A phenylalanine sits among valine, isoleucine and methionine side chains on the strands of 50S ribosomal protein L21 from Candidatus Roizmanbacteria, in a greasy patch with polar edges. This patch is the target site for a 91-residue helical minibinder. All structures and outcomes here come from computation, not from measurement.

Target: MKTHAVIKVQGKQYITKAGDELVIENVNQEEGFELSLPVIMYFDENSAEIEIPTKEVAGTAKVLENLKGEKIRIAKFKSKVRYRKVRGFRQQLTKIQIINI

Starting design: NEEEFNEEAQKILAAIKKLKKAMKKKMNPGSLEKAIKALNKLEKKLEKLKEDLEEDDDDDDDIEEYIIDVLRTLIKVFKRILLKKMKKQKQ

Predicted starting complex, target first:
């Protein structure tokens, strides 16, 4: 029995199961929007049985909320002569929930 | 070279399949650790294979890149399963 799917989102692979929540880069969609996510493979975590789809298969997810991440600070060079102001950067993020795998 | 890529990818896949068969049986902590080390070695081989692929600057790399993604995912999945088993067998 397949318990997990590996999906590809924004160039990254995620091991997921139905009901899982993921935080990804913002997709600029409202709460409740349904996403189609390519599936690379399915597996059963207990038996290590693996299935690789022979044709394109997609799972579904929905947008739960849009978030802002924590500030990320970028370190300056060691040299004082080249001092530049440290700027805060906040990631735009979206939380999604896996519905079907 | 497409033939060289296919040979290396098949070697990695064969090693993963062999490990899959071993994982269907109960594994003691020593065997789990060895399997994780083997997966780490396969991951390094795979990343080198990816590096060689990017060096060729070939626009027809989509199939080979997909094969790399699949193999990388297999390694990640098996490492997750093995680490979970090791965690349950703490003594």
């Amino acid at each position: 029995m397949k318990t997990h799917a590996v999906i590809k989102v924004q160039g990254k692979q995620y091991i997921t199961k139905a009901g899982d929540e993921l935080v990804i880069e913002n997709v600029n969609q409202e709460e409740g929007f349904e996403l189609s996510l390519p599936v690379i493979m399915y597996f059963d975590e207990n038996s290590a049985e693996i299935e690789i789809p022979t044709k394109e298969v997609a799972g579904t997810a929905k947008v739960l909320e849009n978030l802002k991440g924590e500030k990320i600070r970028i370190a300056k060079f060691k040299s004082k002569v080249r001092y530049r102001k440290v700027r805060g950067f906040r990631q735009q993020l979206t939380k999604i929930q896996i519905i079907n795998i | 070279n497409e033939e060289e890529f296919n040979e290396e990818a098949q070697k990695i896949l064969a090693a993963i399949k062999k490990l899959k068969k071993a994982m269907k049986k109960k594994m003691n902590p020593g065997s789990l650790e060895k399997a994780i080390k083997a997966l780490n070695k396969l991951e390094k081989k795979l990343e080198k294979l990816k590096e060689d692929l990017e060096e060729d600057d070939d626009d027809d790399d989509d199939i080979e890149e997909y094969i790399i993604d699949v193999l990388r995912t297999l390694i990640k999945v098996f490492k997750r399963i093995l680490l979970k088993k090791m965690k349950k067998q703490k003594q």

The binder lays its third helix across the target's V6, I15, I40, M41, F43 and I50. Binder D69 forms a salt bridge with target K8, R80 and K84 pair with target E45, and K20 and K24 of the first helix pair with target E49. Each trial mutates the template, the best binder so far, and is judged against it.

The first trial is L83R, at a third-helix leucine with no lasting target contact. It appears to impair predicted binding, and the starting design stays the template. The variant cannot be placed reliably on the target. The leucine may support the binder's own fold, but the contacts offer no explanation.

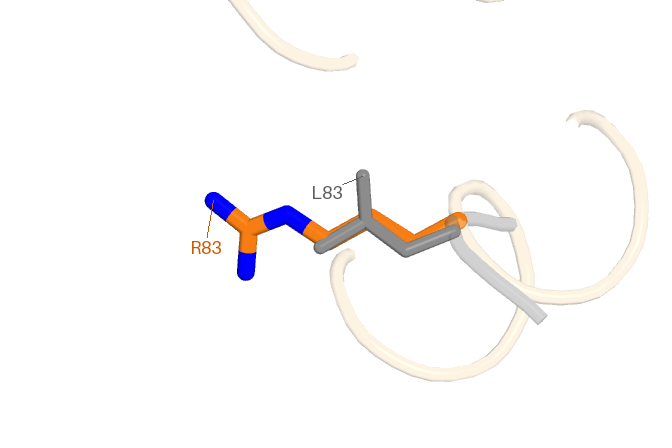
L83R, with no target residue near enough to draw; close-ups show the old side chain in gray, the new in orange and target residues in blue. In every panel, a dashed line is a polar contact in that particular model; a bond that most other predictions lack is treated as absent in the text.

Next, R80Y replaces the arginine that rests on target I15 and pairs with E45. When it is introduced, predicted binding improves greatly, and the variant becomes the template. The tyrosine hydrogen-bonds to target H4 and lies against H4, I15 and F43. An aromatic ring with a polar tip probably suits this partly greasy spot well enough to outweigh losing the salt bridges from position 80 to target E45 and from binder K24 to target E49.

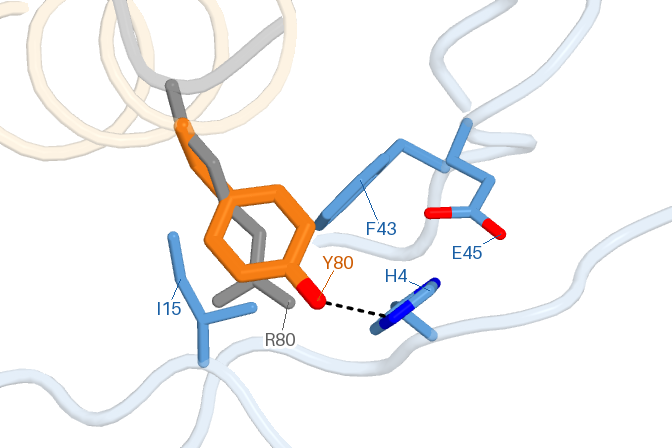
R80Y with target H4, I15, F43 and E45.

E64L and K85R together change third-helix residues that have no regular contact with the target. The pair is classified as affinity-enhancing in the prediction, and both mutations are carried forward. L64 remains out of contact, R85 grazes target N46 and A48, and binder K20 shows a salt bridge to target E49. Neither mutation can be credited alone.

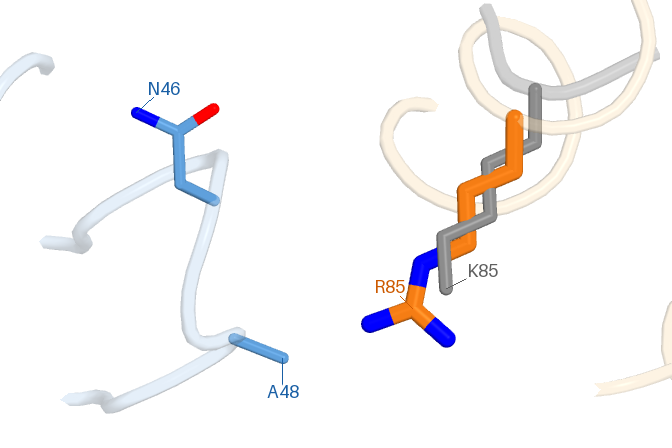
K85R with target N46 and A48.

L74S alters a leucine nestled against target M41 and I50, while K84F alters the lysine paired with target E45. Predicted binding afterward is sharply reduced, so the template stands. S74 hardly reaches its neighbors, and F84 touches E45 but cannot form a salt bridge. Either loss could be responsible, and a new hydrogen bond from binder T73 to target Q13 does not compensate.

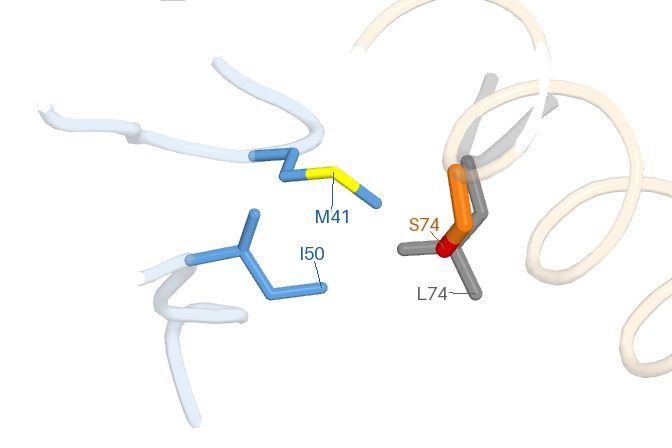
L74S with target M41 and I50.

V70A and V77G shrink a valine that skims target M41 and I52 and another that presses on target F43. They appear to impair modelled binding severely and are dropped. No dependable bound arrangement emerges. Both remove nonpolar surface, and glycine also tends to destabilize helices, but their effects cannot be separated.

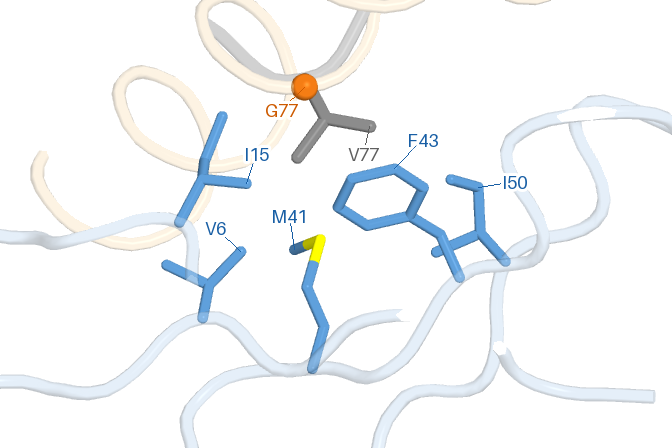
V77G, with the variant laid onto the earlier design's pose, beside target V6, I15, M41, F43 and I50.

L74M changes the leucine against target M41 and I50 on its own. With it in the template, predicted binding holds steady, and leucine is kept. Methionine touches the same residues, while binder K20 gains contact with target E49 and V77 with target I50. A nonpolar side chain of similar size seems to do the same job.

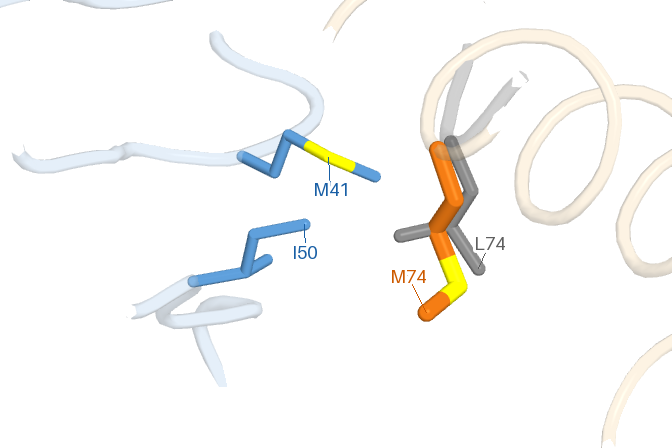
L74M with target M41 and I50.

F78L and Y80S replace the ring on target I50 and the ring on target H4, I15 and F43. The computed classification is strongly affinity-reducing, and neither is retained. The variant's position on the target becomes uncertain. Serine is probably too short to cover what tyrosine covers, though F78L may share the blame.

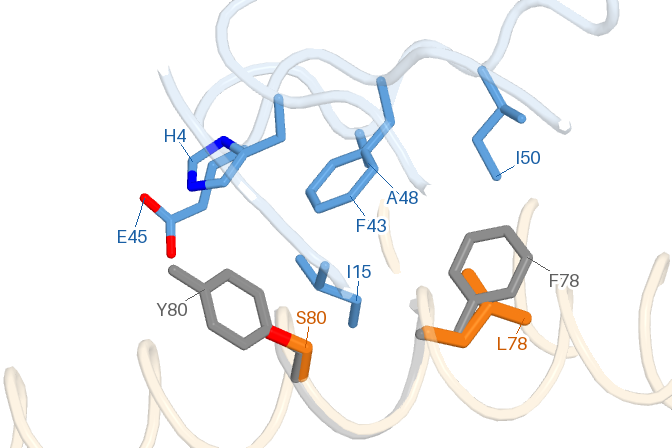
Y80S and F78L with target H4, I15, F43, E45, A48 and I50.

T73A trims a threonine that sits against target V6, I40 and M41. Binding afterward is predicted to improve, and this variant is the new template. Alanine keeps V6 and M41 and makes a backbone hydrogen bond to target Q13. Binder D69 gains a backbone hydrogen bond to Q13 too, and R72 and K76 settle against it. The smaller side chain plausibly lets the helix lie closer to the strand.

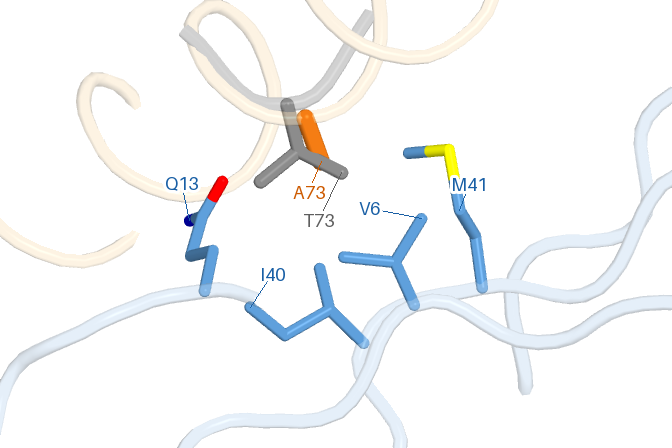
T73A with target V6, Q13, I40 and M41.

K24L changes a first-helix lysine that no longer holds any consistent target contact. It appears to impair predicted binding greatly and is not adopted. The leucine also stays clear of the target. Elsewhere, binder R72 leaves target Q13, I81 leaves target E45, and binder K50 approaches the like-charged target K8. These shifts suggest an indirect effect without establishing a cause.

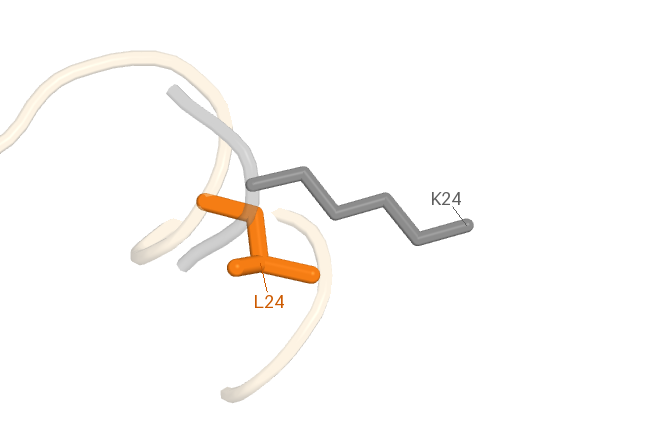
K24L, with the old binder laid onto the new pose and no target residue near enough to draw.

L74M is now tried in the template containing A73, where the leucine still meets target M41 and I50. Modelled binding holds steady, and the template is unchanged. Methionine keeps M41 but loses I50, which binder V77 picks up, and A73 reaches target I40. The neighbors seem able to share this nonpolar surface.

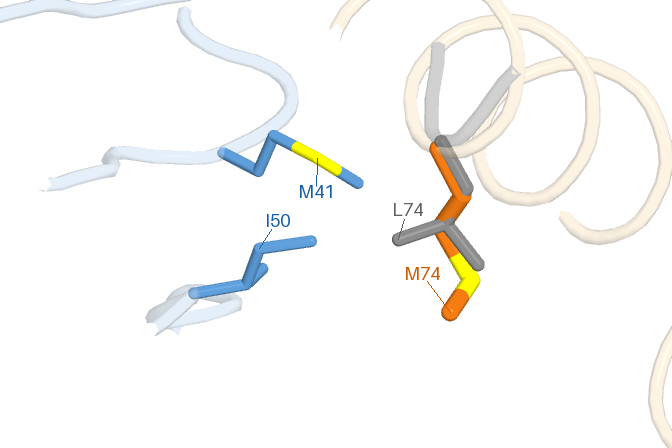
L74M with target M41 and I50.

R72E reverses the charge of the arginine leaning on target Q13. It is classified as affinity-neutral by prediction, so arginine stays. Glutamate leans on Q13 as well, presumably because an uncharged glutamine accepts either partner. Binder D69 packs closer to target K8 and A73 to target I40, while Y80 loses its packing against target H4.

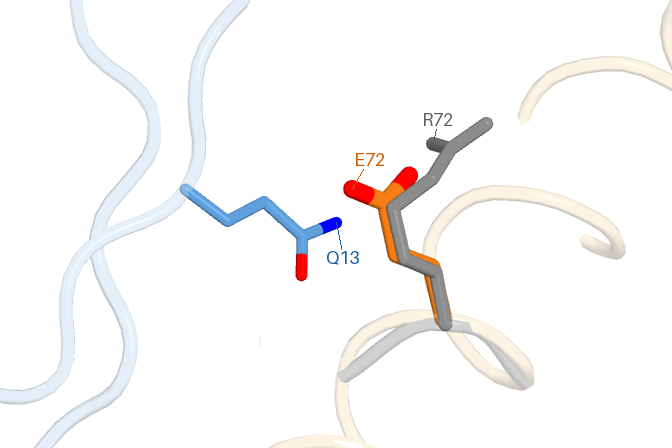
R72E with target Q13.

K76L replaces a lysine lying across target Q13 and I15. Predicted binding afterward is essentially unchanged, and the mutation is left out. Leucine covers the same residues, suggesting that lysine contributes through its hydrocarbon stem more than its charge.

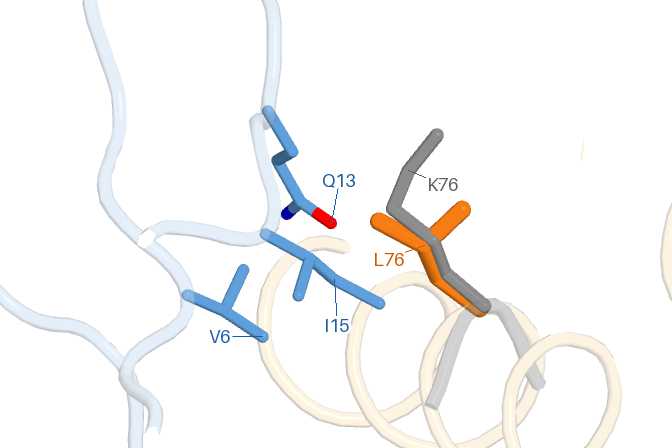
K76L with target V6, Q13 and I15.

M23F changes a first-helix methionine that brushes target A48, and F78Y adds a hydroxyl to the ring on target I50. Together they appear to impair computed binding badly, leaving the template as it is. F23 has no lasting target contact, Y78 still meets I50, and binder R72 loses target Q13. Extra bulk at either position might disturb the packing between helices, but neither is tested alone.

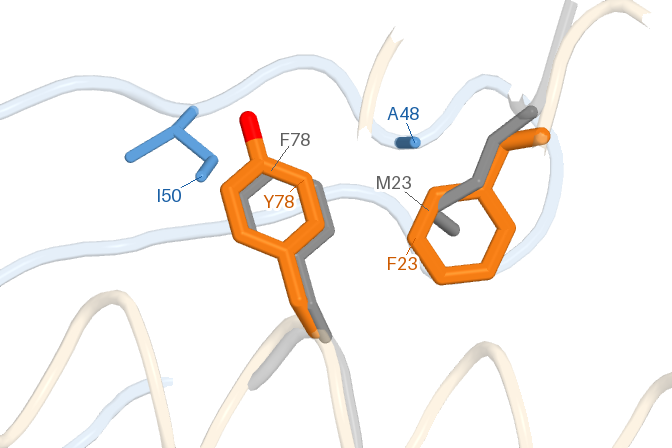
F78Y and M23F with target A48 and I50.

N40E alters a second-helix asparagine with no sustained target contact. When it is introduced, predicted binding declines steeply, and asparagine is retained. Glutamate makes no steady contact either, yet binder R72, Y80 and I81 lose packing against target Q13, H4 and F43, respectively. Why this change reaches the interface is unclear.

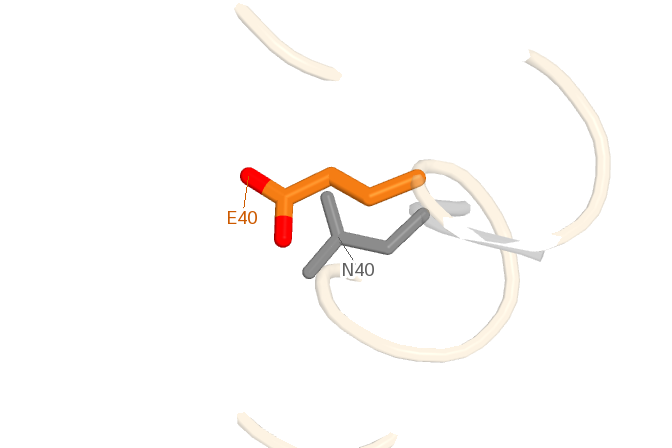
N40E, with the old binder laid onto the new pose and no target residue near enough to draw.

M23D puts a charge in place of the methionine brushing target A48. Its predicted classification is strongly affinity-reducing, and it is set aside. Aspartate loses that contact, the binder's packing on target Q13, H4 and E45 thins, and binder K50 nears target K8. Since both variants altered here fare poorly, methionine may help brace the binder's helices.

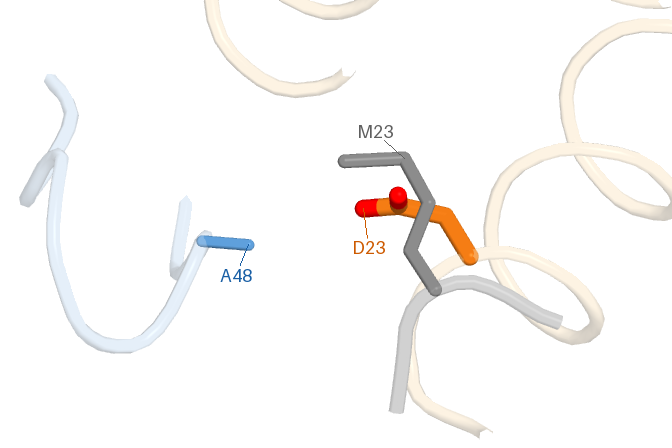
M23D with target A48.

K24L and R72E are combined, changing the lysine away from the target and the arginine on target Q13. Predicted binding afterward is about the same, so neither is kept. L24 remains out of contact, E72 lies against Q13, and binder D69 packs closer to target K8. The large penalty of K24L alone is absent, so it may depend on context or reflect variability in the prediction.

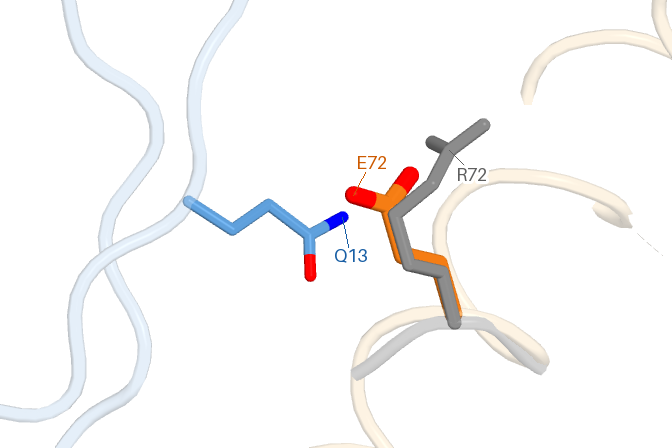
R72E with target Q13.

The best design overall carries E64L, T73A, R80Y and K85R. It is predicted to bind far better than the start, and its interface is modelled with confidence.

Final design: NEEEFNEEAQKILAAIKKLKKAMKKKMNPGSLEKAIKALNKLEKKLEKLKEDLEEDDDDDDDILEYIIDVLRALIKVFKYILLKRMKKQKQ

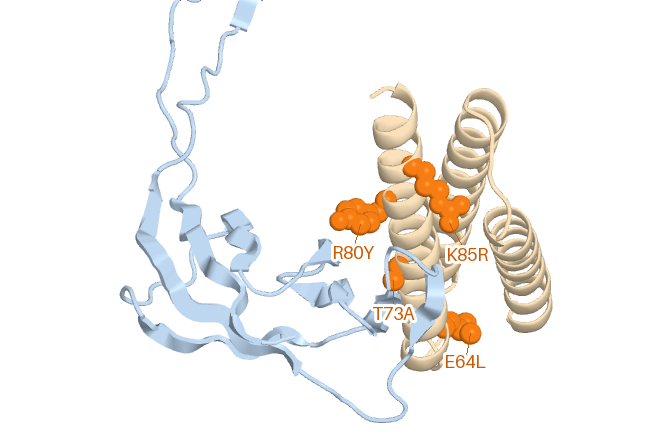
The whole final complex, with the target in pale blue, the binder in pale orange and side chains that differ from the start as orange spheres.

For this target, the predictions favor a helix lying close along the strands. The clearest preferences are tyrosine at binder position 80, covering target I15 and F43 while hydrogen-bonding to H4, and a small alanine at 73, against target V6 and M41. The nonpolar center is completed by leucine or methionine at 74, V77 and I81 on target F43, and F78 on target I50. At the edges, the favored design keeps salt bridges from D69 to target K8 and K84 to target E45. Position 72 tolerates either charge beside target Q13, and 76 accepts lysine or leucine.

The predictions disfavor shrinking the central side chains, although that evidence comes from paired mutations. They also caution against treating M23, N40 and L83 as free to change, and K24 in some contexts, even though these binder residues make little or no contact with the target in the final design.